Mutating a Helical Minibinder Against a Fibronectin Type-III Domain

A loop aspartate, with a glutamate as its immediate neighbour, marks this site on a fibronectin type-III domain-containing protein from Odontellaceae. The binder is a 76-residue miniprotein that faces the site with two helices. Every structure and every gain or loss of binding described here comes from computation, with no measurement to confirm it.

Target sequence: MAPGKPPKPAFVESTETVLTVEFSPLEDDSIESYDLCWKEYPRTWEDAEQSVTIEKAKFSGKKKVKAEAEDLTPGTTYTIRLVAKDGAGTRGEPGEELIVDTDSVSCGPKKSSCTIS

Starting binder: SLLMLYYIYKEEKAIYKALAQETLEEIKRAMAEGSPEAQRLIPILMRDFNYYLFMRRFYRQRTKETKEAYEAALAQ

In silico complex, binder last:
């Protein structure tokens, strides 16, 4: 049987190239990993999916887990979702999608005359 | 060997991450300076940044594939 649908990731913070999210792991001991999956909007998952695997050691016994989508393009809209996997590598139903933007490139905080974007 | 390729790709992945981050910081400094010389550099730096980011993603994927292949070979 395939793993259950994970929750929608919650937004934590962003930089120009990183989106940090958090989620509550499913209570299902058969789950050995999660994939945090992301793509640029509006590309398809088939064409543009990137992912990182979150192994059991990182989520076992925890109420909340943080994860990062890295190497992102600044000022860009991303779609992010989780997928749980069992020990055979079977992917379950993907979770609900989070849509968030990376930060645009800027010259730093609190300088009112330094705005190009 | 697969292990040798893995370490080569891992090194390239790290190099392009550093280049991308360094170039991003250069863009921010050029924006803060605001001189005509700095403004002319921004498009060039953005081109370099996008290239380094692309190469980082490429070597991240190569590293992942090579590690998986090596681990599969060891399981025999």
């Amino acid at each position: 049987m395939a793993p259950g649908k994970p929750p929608k990731p919650a937004f934590v913070e962003s930089t120009e190239t990183v989106l940090t999210v958090e989620f509550s792991p499913l209570e299902d001991d058969s789950i050995e990993s999660y994939d945090l999956c992301w793509k640029e909007y509006p590309r398809t998952w088939e064409d543009a999916e990137q992912s990182v695997t979150i192994e059991k050691a990182k989520f076992s016994g925890k109420k909340k887990v943080k994860a990062e989508a890295e190497d992102l393009t600044p000022g860009t809209t991303y779609t992010i979702r989780l997928v749980a996997k069992d020990g055979a590598g079977t992917r379950g139903e993907p979770g609900e999608e989070l849509i968030v933007d990376t930060d645009s490139v800027s010259c730093g905080p609190k300088k009112s005359s330094c705005t190009i974007s | 060997s697969l292990l040798m390729l893995y370490y080569i790709y891992k090194e390239e992945k790290a190099i392009y991450k550093a280049l991308a981050q360094e170039t991003l910081e250069e863009i921010k400094r050029a924006m803060a300076e605001g001189s005509p010389e700095a403004q002319r550099l921004i498009p060039i730096l953005m081109r370099d940044f996008n290239y380094y980011l692309f190469m980082r993603r490429f070597y991240r994927q190569r590293t992942k594939e090579t590690k998986e292949a090596y681990e599969a070979a060891l399981a025999q």

Mutations are always in the binder. Each design is made from, and compared with, the best one so far, called the parent.

1. What does R56A do in helix 2? It is predicted to be beneficial. Binder Arg56 lies against target Asp71 and forms a salt bridge with it, whereas alanine only grazes it. Binder Lys13 now bridges to target Glu70 and Asp71, and binder Arg60 reaches target Trp38. Removing the long side chain may let other groups settle around the acidic pair. This design becomes the parent.

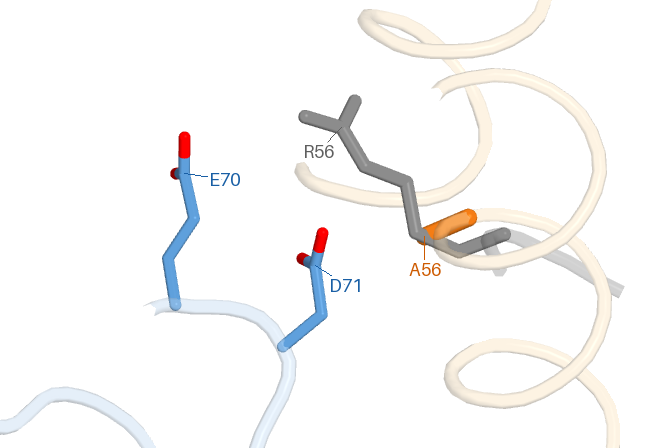
R56A near target Glu70 and Asp71, with the old side chain gray, the new one orange and target residues blue. Here and below, any dashes link polar atoms that lie close in one sampled model; the text goes by what most predictions agree on, which may be fewer bonds.

2. How do K13L and K28N fare together in helix 1? Predicted affinity is far lower. In the parent, Lys13 pairs with target Glu70 and Asp71, and Lys28 with target Glu16. The new design cannot be placed reliably on the target. Losing positive charge at both acidic spots is a plausible cause, though neither mutation is tested alone.

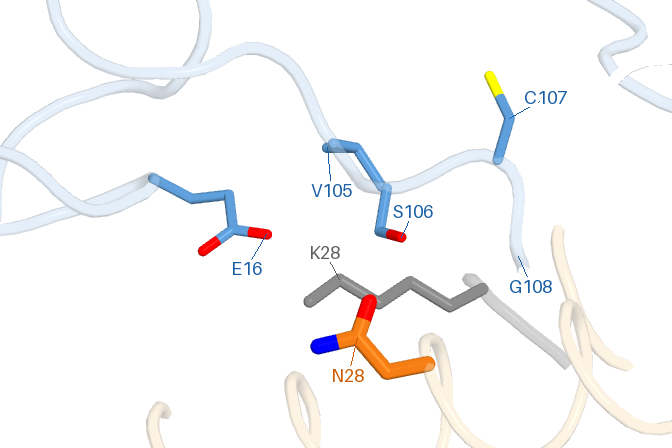
K28N with target Glu16 and the stretch from Val105 to Gly108.

3. What follows from L24I with R57Y? The pair is predicted to be deleterious. Binder Ile24 keeps leucine's contact with target Glu16 but loses Val105. Binder Tyr57 still touches target Gln50, but lacks arginine's hydrogen bonds to Thr73 and the Asp71 backbone. Either loss could account for the decline.

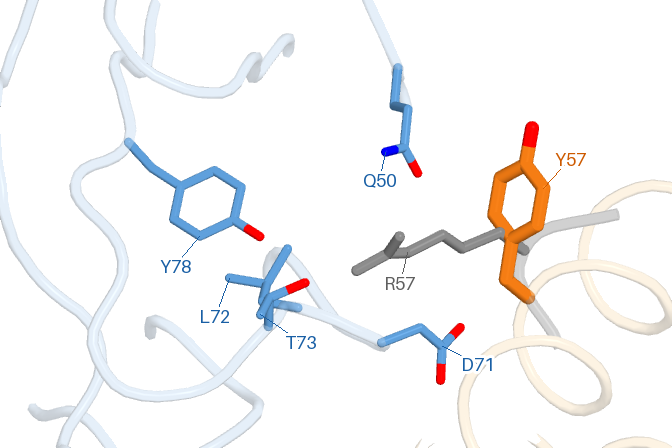
R57Y with target Gln50, Asp71, Leu72, Thr73 and Tyr78.

4. What if L24I comes with A56V? Predicted affinity drops sharply. Binder Ile24 now retains both target Glu16 and Val105, and Val56 rests against target Asp71. Binder Lys13 loses its salt bridges, although Lys17 gains one to Asp71. Branched valine may crowd the acidic loop, but its effect cannot be separated from isoleucine's.

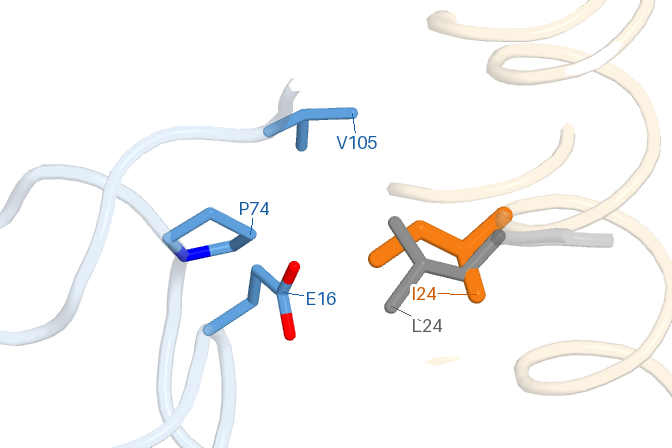
L24I with target Glu16, Pro74 and Val105.

5. How does helix 2 respond to M46D and K64Y? The combination is predicted to be strongly deleterious. Binder Met46 touches target Ile116 and binder Lys64 hydrogen-bonds to target Ser51, while neither replacement finds a lasting partner. Binder Lys13 also loses its bridges. Aspartate is probably a poor match for the nonpolar Ile116, though the lost lysine may matter too.

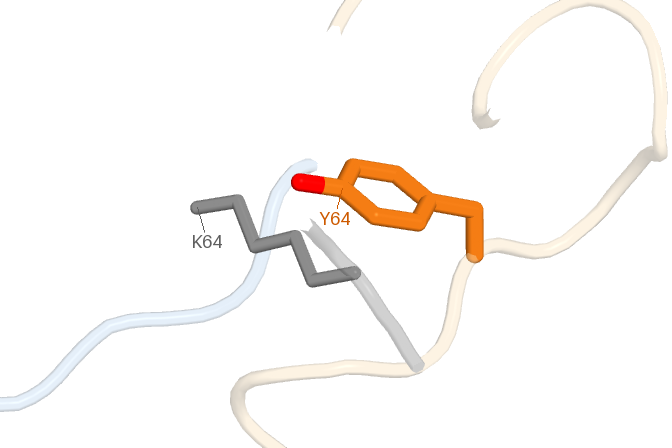
K64Y, with the old binder laid onto the new pose and no target residue close enough to draw.

6. What comes of A20I and A32S in helix 1? Predicted affinity is higher. Binder Ile20 brushes target Thr17 and Asp71, which alanine does not steadily reach, and Ser32 sits more snugly against target Cys107. Binder Gln21 gains a hydrogen bond to target Thr17, and Lys17 bridges to Asp71 as Lys13 lets go. Modestly larger side chains may fill gaps here. Both mutations are carried forward.

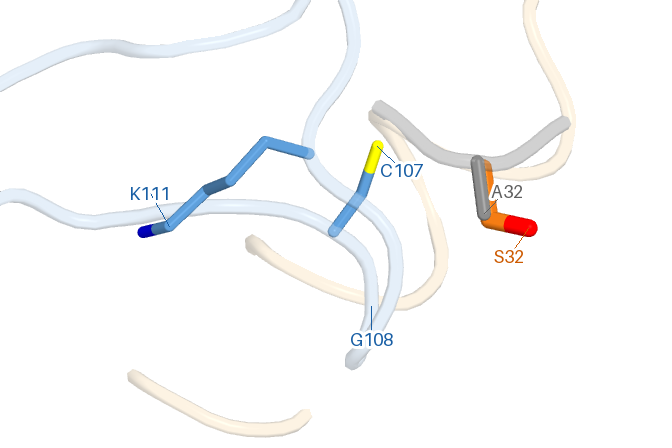
A32S with target Cys107, Gly108 and Lys111.

7. What is the effect of M31K in helix 1? It is predicted to be deleterious. Binder Met31 nestles among target Val105, Cys107, Cys114, Thr115 and Ile116, but lysine keeps only Val105. Binder Met46 also parts from Ile116. This largely nonpolar patch appears to suit a flexible, uncharged side chain.

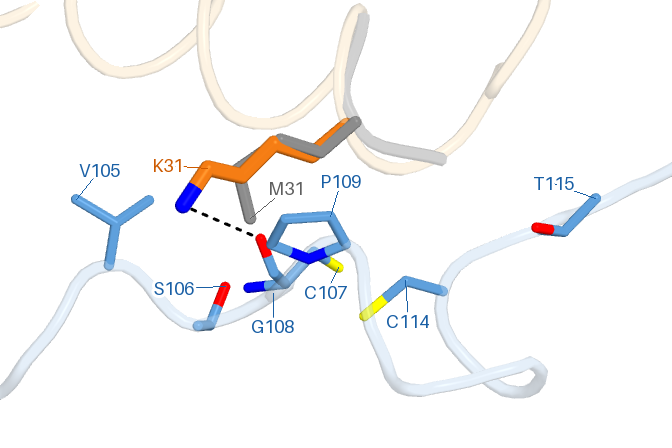
M31K with target Val105, Cys107, Cys114, Thr115 and neighbouring residues.

8. What happens with A56Y? Predicted affinity falls steeply. The parent's Ala56 sits directly against target Asp71, and with tyrosine no dependable binding pose emerges. Together with the result of removing arginine, this suggests that the position has little room to spare.

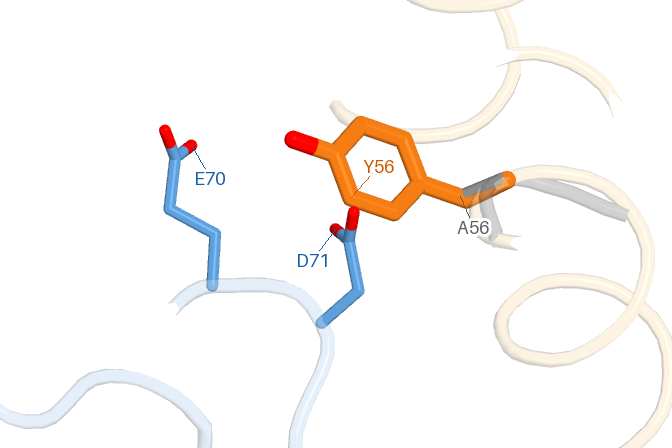
A56Y near target Glu70 and Asp71, with the variant laid onto the parent's pose.

9. Where do K17N and L24E lead? They are predicted to be highly deleterious. Binder Lys17 bridges to target Glu70 and Asp71, and binder Leu24 lies against target Glu16 and Val105. The mutant's placement is uncertain. One mutation removes a favorable charge and the other would put an acid beside Glu16, so both are plausible causes.

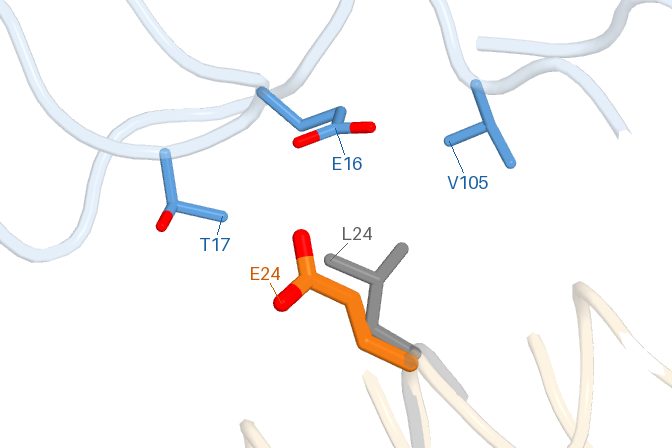
L24E near target Glu16, Thr17 and Val105, with the variant laid onto the parent's pose.

10. What do Q21E and K67M do, one in each helix? Together they are predicted to be beneficial. Binder residue 21 gives up its hydrogen bond to target Thr17, and residue 67 trades a salt bridge with target Glu55 for a glancing touch. Those losses do not explain the gain. It may arise elsewhere, since binder Lys13 regains target Glu70 and Asp71, and Arg60 hydrogen-bonds to the target Ser51 backbone. This design is the new parent.

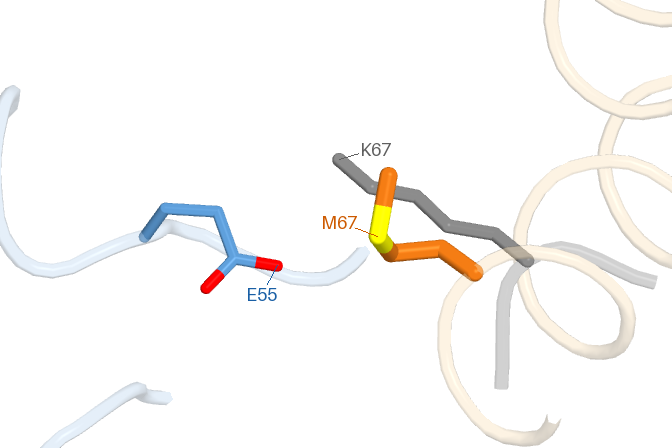
K67M beside target Glu55.

11. What does the charge reversal R57E do? Predicted affinity is much lower. Binder Arg57 touches target Gln50 and hydrogen-bonds to Thr73 and the Asp71 backbone. With glutamate, the complex has no trustworthy pose. Glutamate cannot donate those bonds and would probably repel Asp71. Tyrosine also lacks them, consistent with a need for arginine's long, donor-rich side chain.

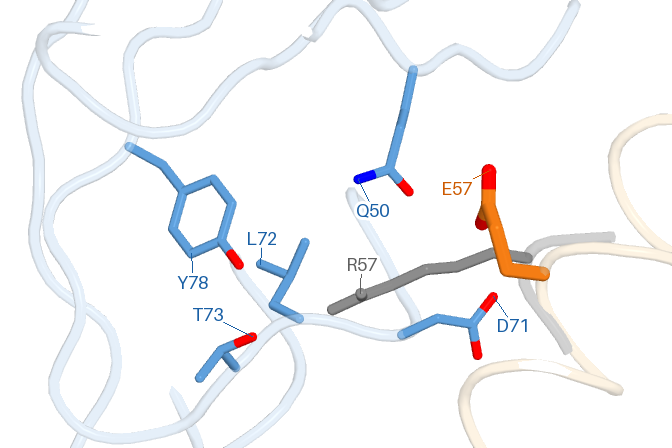
R57E near target Gln50, Asp71, Leu72, Thr73 and Tyr78, with the variant laid onto the parent's pose.

12. How does K13D fare alongside A56N? The pair is predicted to be severely deleterious. Binder Lys13 and Ala56 both meet target Asp71, and the mutant's position on the target is unresolved. Aspartate would bring like charge toward target Glu70 and Asp71, while asparagine adds bulk where space seems scarce. Their shares are unknown.

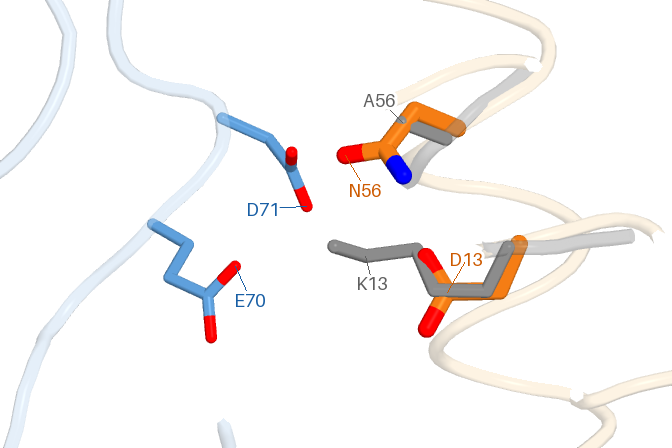
K13D and A56N near target Glu70 and Asp71, with the variant laid onto the parent's pose.

13. What about K64P in helix 2? Predicted affinity declines greatly. In this parent, Lys64 bridges to target Asp35, despite the nearby target Lys85. Proline makes no stable contact, binder Lys13 loses its bridges, and Arg60 loses its hydrogen bond to target Gln50. Besides removing a polar partner, proline probably distorts the helix.

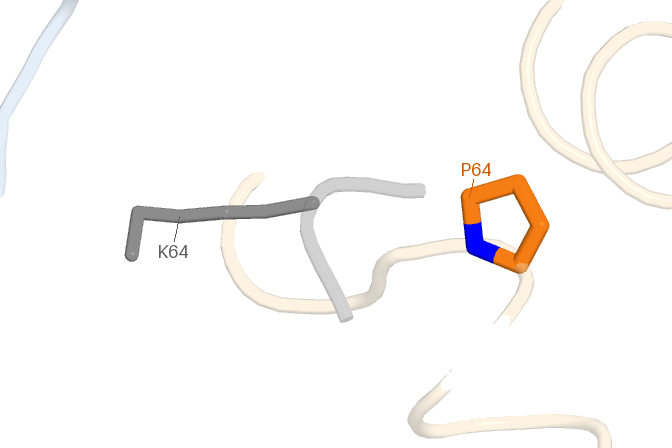
K64P, with the old binder laid onto the new pose and no target residue within drawing range.

14. What does E71R do, late in helix 2? It is predicted to be neutral. Binder Glu71 sits near the like-charged target Glu55, and arginine turns that into a salt bridge. However, binder Met31 loses target Thr115 and Ser32 loses Cys107. Those losses may cancel the gain, or a bridge at this edge may be worth little. The parent stays.

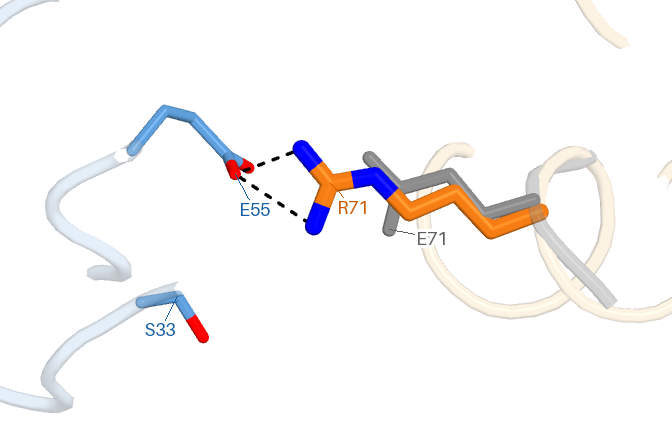
E71R with target Ser33 and Glu55.

15. What results from K13A with M31I? Predicted affinity is lower. Binder Ala13 cannot bridge to target Glu70 or Asp71, though Lys17 picks up Asp71. Binder Ile31 keeps target Cys107, Cys114 and Ile116 but misses Val105 and Thr115. Isoleucine seems to cover the patch less fully than methionine, although the missing lysine could also be responsible.

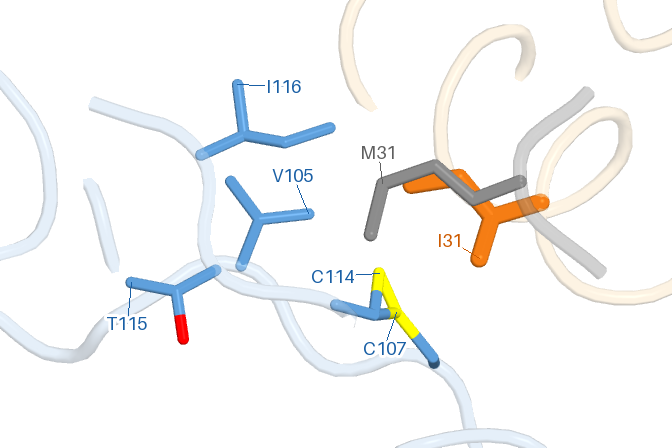
M31I with target Val105, Cys107, Cys114, Thr115 and Ile116.

16. How do the conservative mutations I20L and L53M perform? They are predicted to be deleterious. Binder Leu20 still skims target Asp71 but no longer Thr17, while Met53 keeps Asp71 and adds target Leu72. Binder Lys64 comes near the like-charged target Arg91. These small shifts offer no clear explanation.

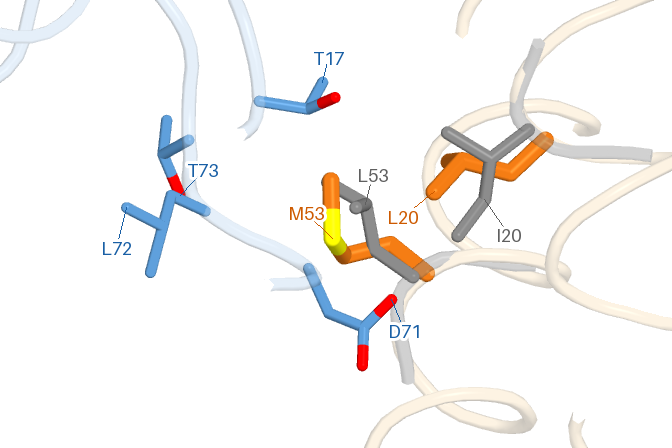
I20L and L53M with target Thr17, Asp71, Leu72 and Thr73.

17. What do K17E and K28M do in helix 1? Predicted affinity is far lower. The parent's Lys17 pairs with target Glu70 and its Lys28 with target Glu16, and without them no convincing pose is found. As in design 2, losing two lysines that face acids probably undermines the charge match, here with added repulsion.

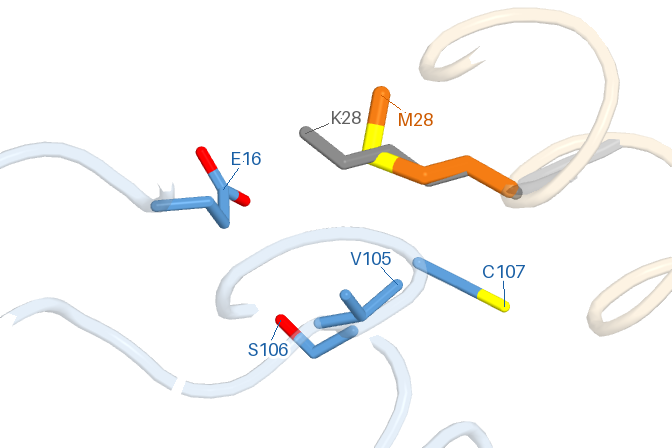
K28M near target Glu16, Val105, Ser106 and Cys107, with the variant laid onto the parent's pose.

18. What is the outcome of L24V with R60H? The pair is predicted to be deleterious. Binder Val24 no longer reaches target Val105. Binder His60 keeps the bond to the target Ser51 backbone and touches Val52, but gives up arginine's contacts with Trp38, Gln50 and Asp71. Both replacements may simply be too short.

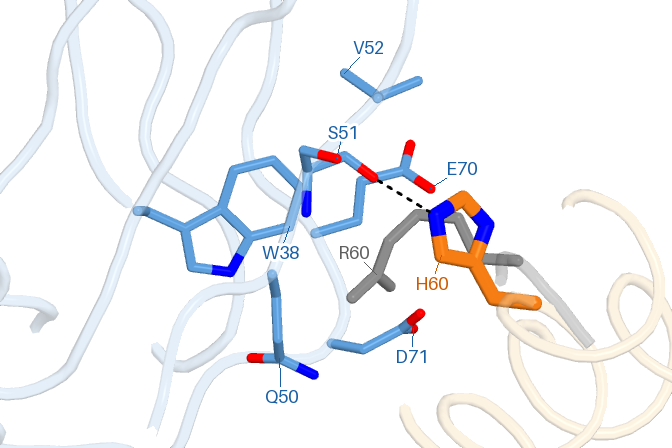
R60H with target Trp38, Gln50, Ser51, Val52, Glu70 and Asp71.

19. What happens when L24G joins S32I? Predicted affinity is greatly reduced. Binder Gly24 loses target Glu16 and Val105, Ile32 only grazes target Cys107, and Met31 slips away from target Cys114 and Thr115. Glycine likely leaves a gap and weakens the helix, while isoleucine may fit less well than serine.

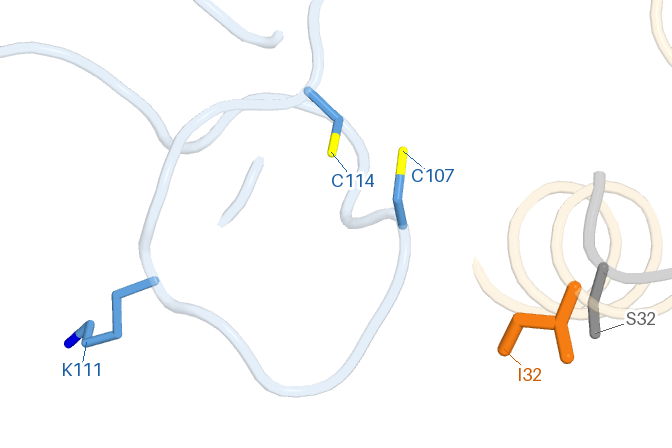
S32I with target Cys107, Lys111 and Cys114.

The best design overall is design 10, which carries A20I, Q21E, A32S, R56A and K67M. Its modelled interface is confident, and its predicted affinity is far higher than that of the starting binder.

Final binder: SLLMLYYIYKEEKAIYKALIEETLEEIKRAMSEGSPEAQRLIPILMRDFNYYLFMARFYRQRTKETMEAYEAALAQ

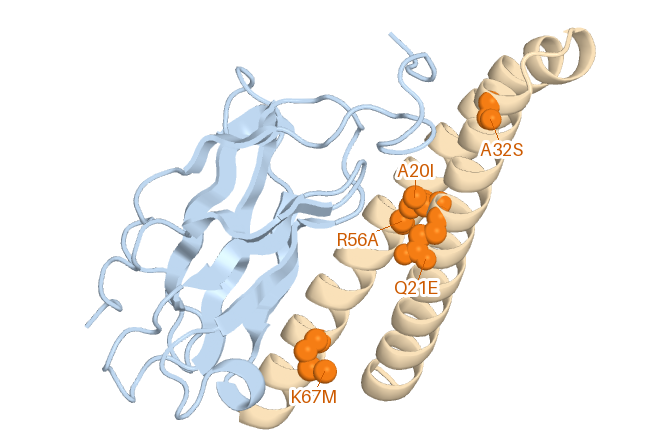
The final complex, with the target pale blue, the binder pale orange and side chains that differ from the start as orange spheres.

The predictions favor a binder that surrounds the target's acids with positive charge. Binder Lys13 and Lys17 serve the Glu70–Asp71 pair, Lys28 serves Glu16, and Lys64 serves Asp35. Binder Arg57 hydrogen-bonds to the target loop at Asp71 and Thr73, while Arg60 links Asp71 to Trp38, Gln50 and Ser51. Position 56 is the exception, where a small alanine is preferred to a salt-bridging arginine.

They also favor well-fitted nonpolar side chains: binder Met31 in the patch around target Val105, Cys107 and Ile116, with Leu24 and Met46 alongside, and Ile20 and Leu53 near Asp71. A small serine at 32 sits against target Cys107. Many of these preferences rest on paired mutations and are less certain than those at 31, 56 and 57.

The predictions argue against acids facing the target's acidic loop, bulk at 56, charge at 31, and proline or glycine within the contacting helices. Salt bridges to the outlying target Glu55 appear dispensable.